Student: A methionine sits on a strand near the end of our target, UPF0250 protein A3729_05590 from Gammaproteobacteria. What suits the surface around it?

The target sequence: MSNSSAKGLSASSSEDEVKIEFPCDYPIKAIGSNNIDLKALVIETVKVHAPDLDENRVTLNESSKGTFVSVRFHIYATGEAQLKAIHEALMATGHIKMVI

The starting nanobody: QVQLQESGGGLVQPGGSLRLSCAASGFTIYYHPMSWVRQAPEKGLEWVSTIPPFVDTKYYKDSVKGRFTVSRDNAKNTLYLQMNSLKPEDAAQYYCARGAEPPDDFGDIEADLRGQGTQVTVSS

Tutor: That is target Met98, initially covered by binder Trp47, Tyr59 and Pro103. Numbering is sequential along each chain, not by an antibody scheme. All structures and outcomes here are computed predictions, untested by experiment. Mutated residues are always the binder's, and the parent sequence is the best design so far.

Student: Take Gly26Asn/Tyr59Leu/Arg98Gln. Tyr59 in CDR2 touches target Met91 and Met98 and hydrogen-bonds to Val99's backbone. Gly26 grazes target Glu17, and binder Arg98 has no steady partner. Which way would binding move?

Tutor: Probably nowhere; the prediction stays flat. Leu59 keeps both methionines but loses the hydrogen bond. In a shifted pose, binder Asp62 pairs with target Lys97, perhaps compensating.

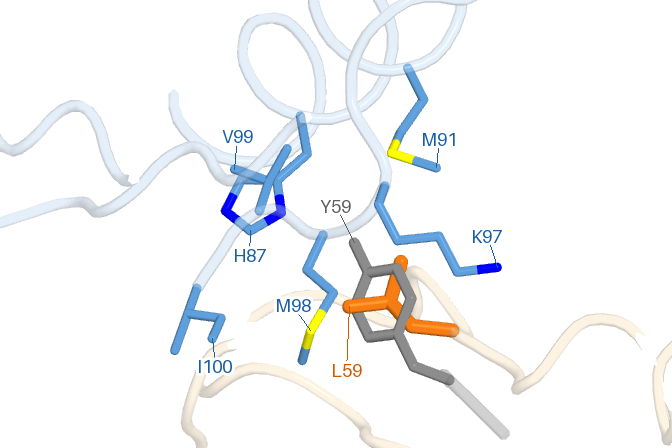
Tyr59Leu, old side chain gray and new orange, with target Met91, Met98 and Val99 in blue. The close-ups each come from a single predicted structure, whose polar contacts are dashed; a bond that most other predictions lack is treated as absent in the text.

Student: Asp104 in CDR3 brushes target Lys65. Would you expect Asp104Ser to help?

Tutor: No, predicted engagement seems unaffected. Ser104 rests against target Phe68, apparently adding little.

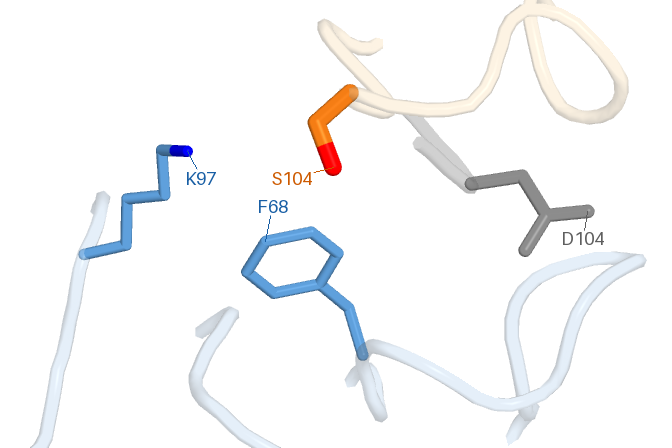
Asp104Ser near target Phe68 and Lys97, with the old binder laid onto the new pose.

Student: Tyr31 in CDR1 lies along target Val18, Lys19 and Ile20, bonding to Ile20's backbone. Pro102 grazes target Ile31, and Phe106 meets Phe68 and Lys97. Does Tyr31Phe/Pro102Phe/Phe106Leu compromise binding?

Tutor: No, it is predicted to match the parent sequence. Phe31 keeps only target Ile20 and Leu106 only Phe68, but Phe102 reaches Met98, possibly offsetting those losses.

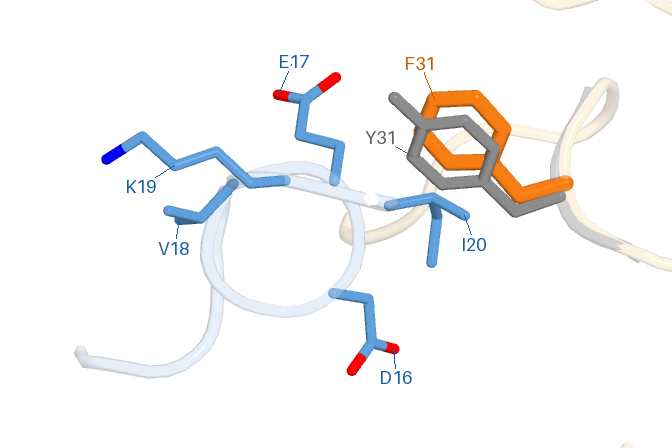
Tyr31Phe beside target Val18, Lys19 and Ile20.

Student: Thr28Asn/Tyr31Phe/His32Tyr/Asp108Gly changes that tyrosine again. Thr28 skims target Glu17, while His32 and Asp108 lack steady partners. What happens to the strength of the complex?

Tutor: It is predicted to weaken. Phe31 touches target Lys19 and Ile20 without the hydrogen bond, the other three hold nothing, and binder Phe54 loses target Phe22. The previous mutant tolerated Phe31, so the cause is unclear.

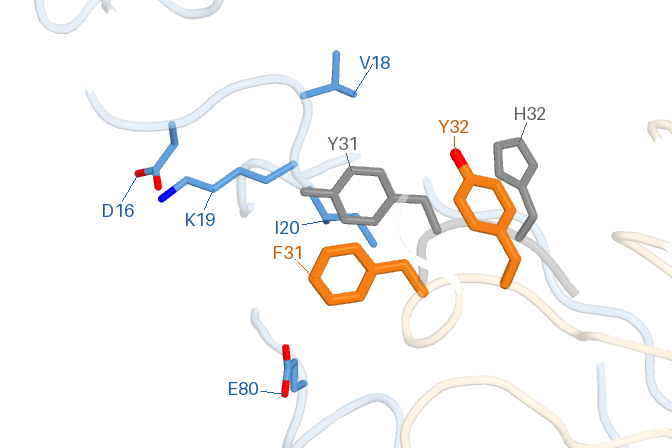
Tyr31Phe/His32Tyr with target Val18, Lys19, Ile20 and Glu80.

Student: Pro33 hardly reaches target Ile100. Any binding penalty from Pro33Asn?

Tutor: None; it's a predicted bonus, and this becomes the parent sequence. Asn33 settles against Ile100 and the pose shifts, bringing binder Glu101 against target Lys29 and Pro102 onto Met98. Removing proline's rigid ring may let the loops seat better.

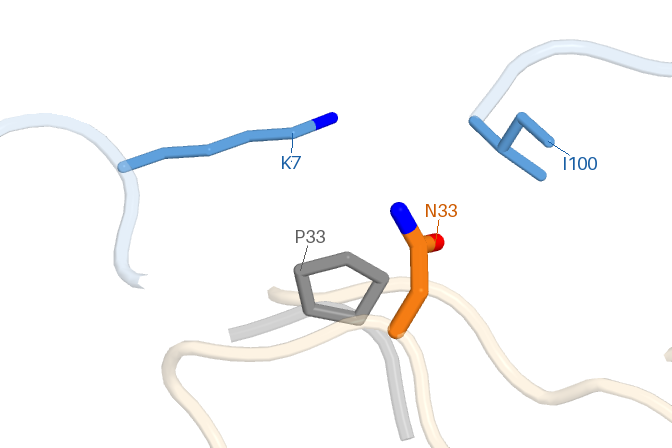
Pro33Asn with target Lys7 and Ile100.

Student: Tyr59 now also bonds to target His87, and Phe106 touches Ile31, Ser63, Phe68 and Ser70. Asp112 bonds to target Ser5, and Gly107 is free. Where would Tyr59Arg/Phe106Leu/Gly107Asp/Asp112Gly move binding?

Tutor: Sharply downward, most likely: no reliable pose is predicted. Leucine was tolerated at both 59 and 106 earlier, so a charge beside the target's methionines is one suspect, though nothing isolates it.

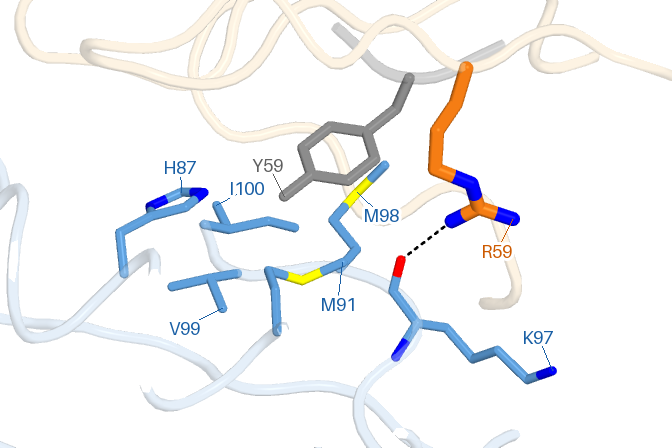
Tyr59Arg with target His87, Met91 and Met98.

Student: Glu101 forms salt bridges with target Lys29 and Arg72, and Pro102 touches Met98, while Pro103 and Asp104 now hold nothing. Should Glu101Asp/Pro102Leu/Pro103Gly/Asp104Pro help engagement?

Tutor: Yes, it is predicted to help, and all four carry forward. Asp101 keeps both bridges. Leu102 covers target Met98 and bonds to Lys29 through its own backbone, while Pro104 nestles against target Asn61, Glu62, Ser63, Phe68 and Val69. Relocating proline probably fits the loop to these strands, but the four mutations share the credit.

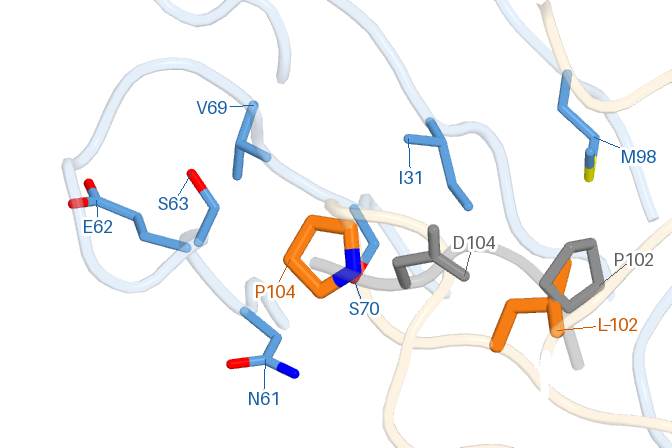
Asp104Pro and Pro102Leu with target Asn61, Ser63 and Met98, the old binder overlaid on the new pose.

Student: Phe54Leu/Leu102Tyr/Gly103Pro/Pro104Asp replaces those two new contact residues and Gly103, which grazes target Ile31. Phe54 sits among target Ile20, Tyr26, Glu80 and Leu83. Is binding compromised?

Tutor: Yes, severely, in the prediction. Leu54 still touches those neighbours, but the pose shifts: Tyr102 meets only target Ile31, Asp104 only Phe68, and Pro103 nothing. Undoing the CDR3 fit seems the likelier cause.

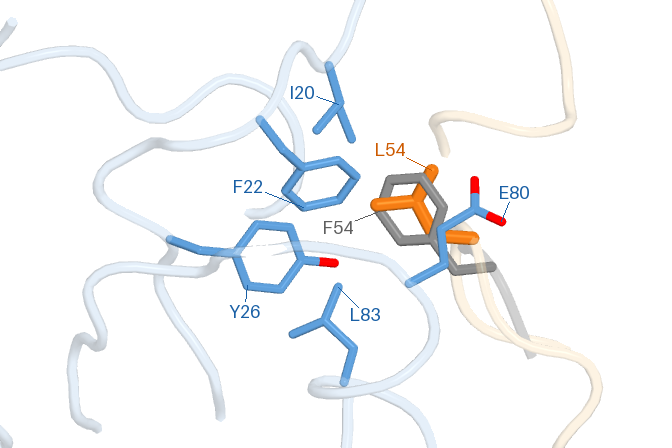
Phe54Leu among target Ile20, Phe22, Tyr26, Glu80 and Leu83.

Student: In the parent sequence, His32 contacts target Ala6, Leu9 and Glu17, and Phe106 touches Ile31, Lys97 and Met98. Asn33 and Asp101 retain their partners. What does His32Tyr/Asn33Pro/Asp101Glu/Phe106Gly do to the complex?

Tutor: It weakens it greatly, as modelled. Pro33 still touches target Ile100, but Tyr32 and Gly106 hold nothing, and Glu101 bridges only to Arg72 in a shifted pose. Glycine cannot replace a ring's hydrophobic packing, which may contribute.

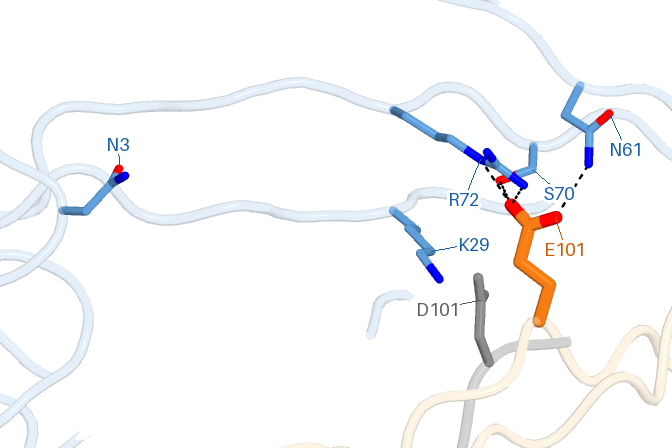
Asp101Glu with target Lys29, Ser70 and Arg72.

Student: Thr28 skims target Glu17 and Val18, and Tyr31 now also reaches Leu9. Any penalty from Thr28Asn/Tyr31Phe/Asp101Tyr/Phe106Leu, which also replaces the bridging acid and that ring?

Tutor: Yes, a large predicted penalty. Asn28 bonds to target Val18's backbone and Phe31 keeps most of its packing, but the pose moves, Tyr101 has no partner and Leu106 makes only glancing contact. Losing the acid between two positive target residues plausibly matters.

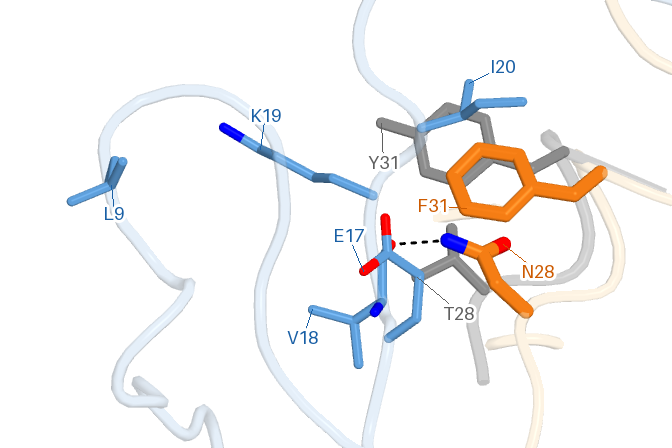
Tyr31Phe and Thr28Asn with target Val18, Lys19 and Ile20.

Student: Asp105 only brushes target Ser63. If the parent sequence acquires Asp105Thr, which way would binding move?

Tutor: Downward, the prediction says. Thr105 brushes the same serine, and binder Tyr31 loses target Leu9. The local contacts don't explain the drop.

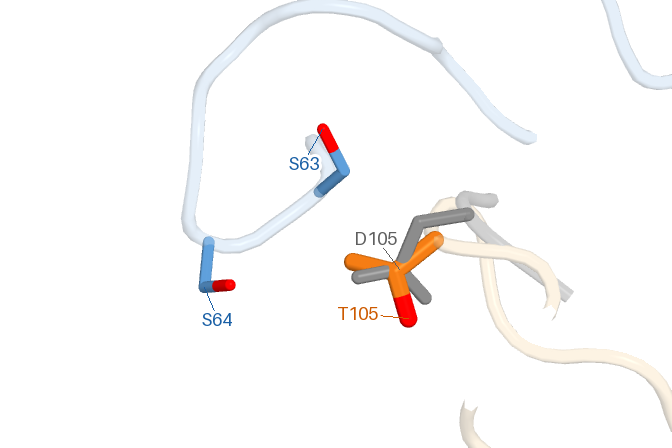
Asp105Thr beside target Ser63 and Ser64.

Student: Phe27 and Thr28 graze target Glu17, Tyr31 lies along Val18 to Ile20, and Asn33 meets Ile100. Would Phe27Arg/Thr28Asn/Tyr31Phe/Asn33Trp help?

Tutor: No, it is expected to hinder engagement badly, with no dependable pose. Tryptophan may be too bulky there, or arginine may disturb the CDR1 fold.

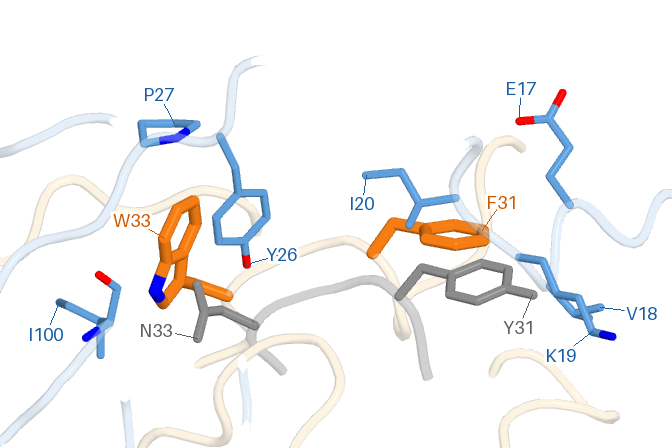
Tyr31Phe/Asn33Trp with target Ile20, Tyr26 and Ile100.

Student: Tyr30 bonds to target Glu80, Tyr59 spans the methionine patch, Gly103 grazes target Ile31, and Pro104 sits against the strands. Does Tyr30Lys/Tyr59Gly/Gly103Ile/Pro104Ala compromise binding?

Tutor: Yes, predicted binding suffers. The pose shifts, Lys30, Ile103 and Ala104 lack steady contacts, and Gly59 scarcely reaches target Met98. Removing three packing rings probably leaves too little surface in contact.

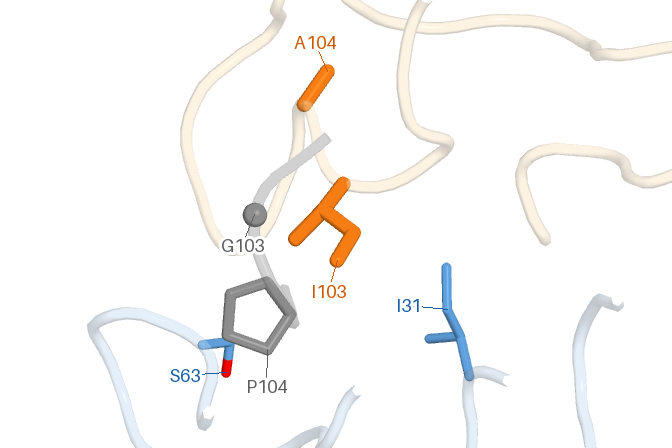
Pro104Ala and Gly103Ile with target Ile31 and Ser63, the old binder overlaid on the new pose.

Student: Tyr31 touches target Leu9, Val18, Lys19 and Ile20. Pro53 skims target Lys7 and Tyr26, and Ala100 skims target Ile100. What does Tyr31Asp/Pro53Gly/Ala100Leu do to the complex?

Tutor: It is predicted to strengthen it, giving a new parent sequence. Asp31 lies against target Lys19 and Ile20 and bonds to Ile20's backbone, while binder Thr28 gains backbone pairing with target Val18. Gly53 and Leu100 make only light contact. A small acid may suit the lysine and let CDR1 align, though no mutation is tested alone.

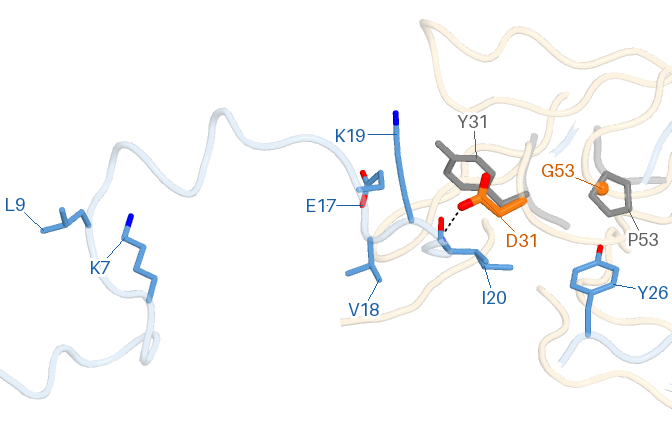
Tyr31Asp/Pro53Gly with target Val18, Lys19, Ile20 and Tyr26.

Student: His32 now has no steady partner. Any penalty from His32Tyr?

Tutor: None predicted, and no bonus either. Tyr32 reaches target Ile20 and binder Gly26 pairs with Val18's backbone, but Thr28 loses some contacts, apparently an even trade.

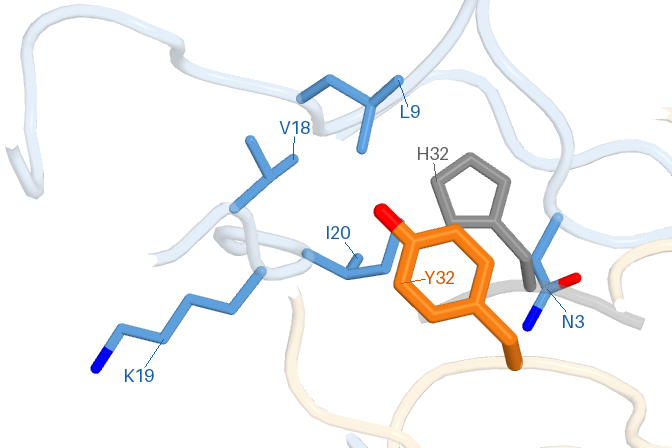
His32Tyr near target Val18, Lys19 and Ile20.

Student: Gly26 grazes target Glu17 and Val18, Tyr30 holds Glu80, Gly53 skims Tyr26, and Phe106 covers Ile31, Lys97 and Met98. Where would Gly26Leu/Tyr30His/Gly53Ile/Phe106Asp move binding?

Tutor: Far downward, as computed. In a shifted pose, Leu26 is free, His30 meets target Val18, Ile53 meets Tyr26, and Asp106 turns to Lys65. These contacts probably cannot repay the lost hydrophobic packing and Thr28's lost backbone pairing.

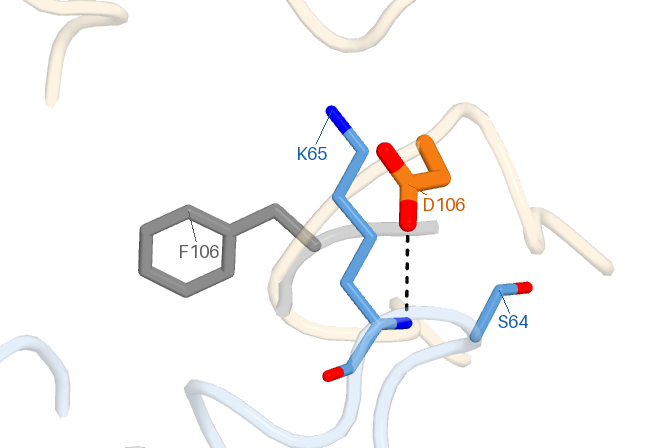
Phe106Asp with target Ser64 and Lys65, the old binder overlaid on the new pose.

Student: Which design is best overall?

Tutor: The one carrying Tyr31Asp/Pro33Asn/Pro53Gly/Ala100Leu/Glu101Asp/Pro102Leu/Pro103Gly/Asp104Pro. It is predicted to bind far better than the start, with a confidently modelled interface.

Its sequence: QVQLQESGGGLVQPGGSLRLSCAASGFTIYDHNMSWVRQAPEKGLEWVSTIPGFVDTKYYKDSVKGRFTVSRDNAKNTLYLQMNSLKPEDAAQYYCARGLDLGPDFGDIEADLRGQGTQVTVSS

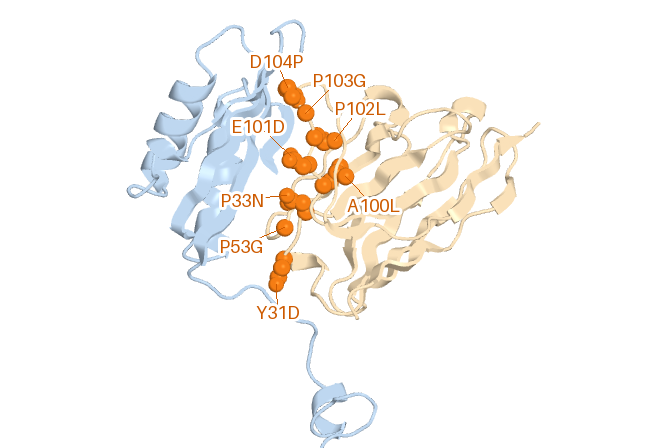
The final complex, target pale blue and binder pale orange, with side chains changed from the start as orange spheres.

Student: So what does this target want from a binder?

Tutor: In CDR3, the predictions favor an acid at 101 for target Lys29 and Arg72, leucine at 102 and phenylalanine at 106 around Met98, and glycine then proline at 103 and 104, the proline against the strands.

In CDR1, they favor Asn33 on target Ile100, the only gain traced to a single mutation, along with Tyr30 on Glu80 and small polar residues at 28 and 31 bonding to the target's backbone. In CDR2, the best design keeps hydrophobic Phe54 among target Ile20, Tyr26 and Leu83, and Tyr59 across the methionines, where leucine also seems tolerated.

They disfavor mutants that remove the acid at 101, dismantle the loop at 102 to 104, or put glycine or a charge at 59 or 106, although those changes all came in combinations. Asp105Thr is disfavored on its own, so even a lightly touching residue deserves care.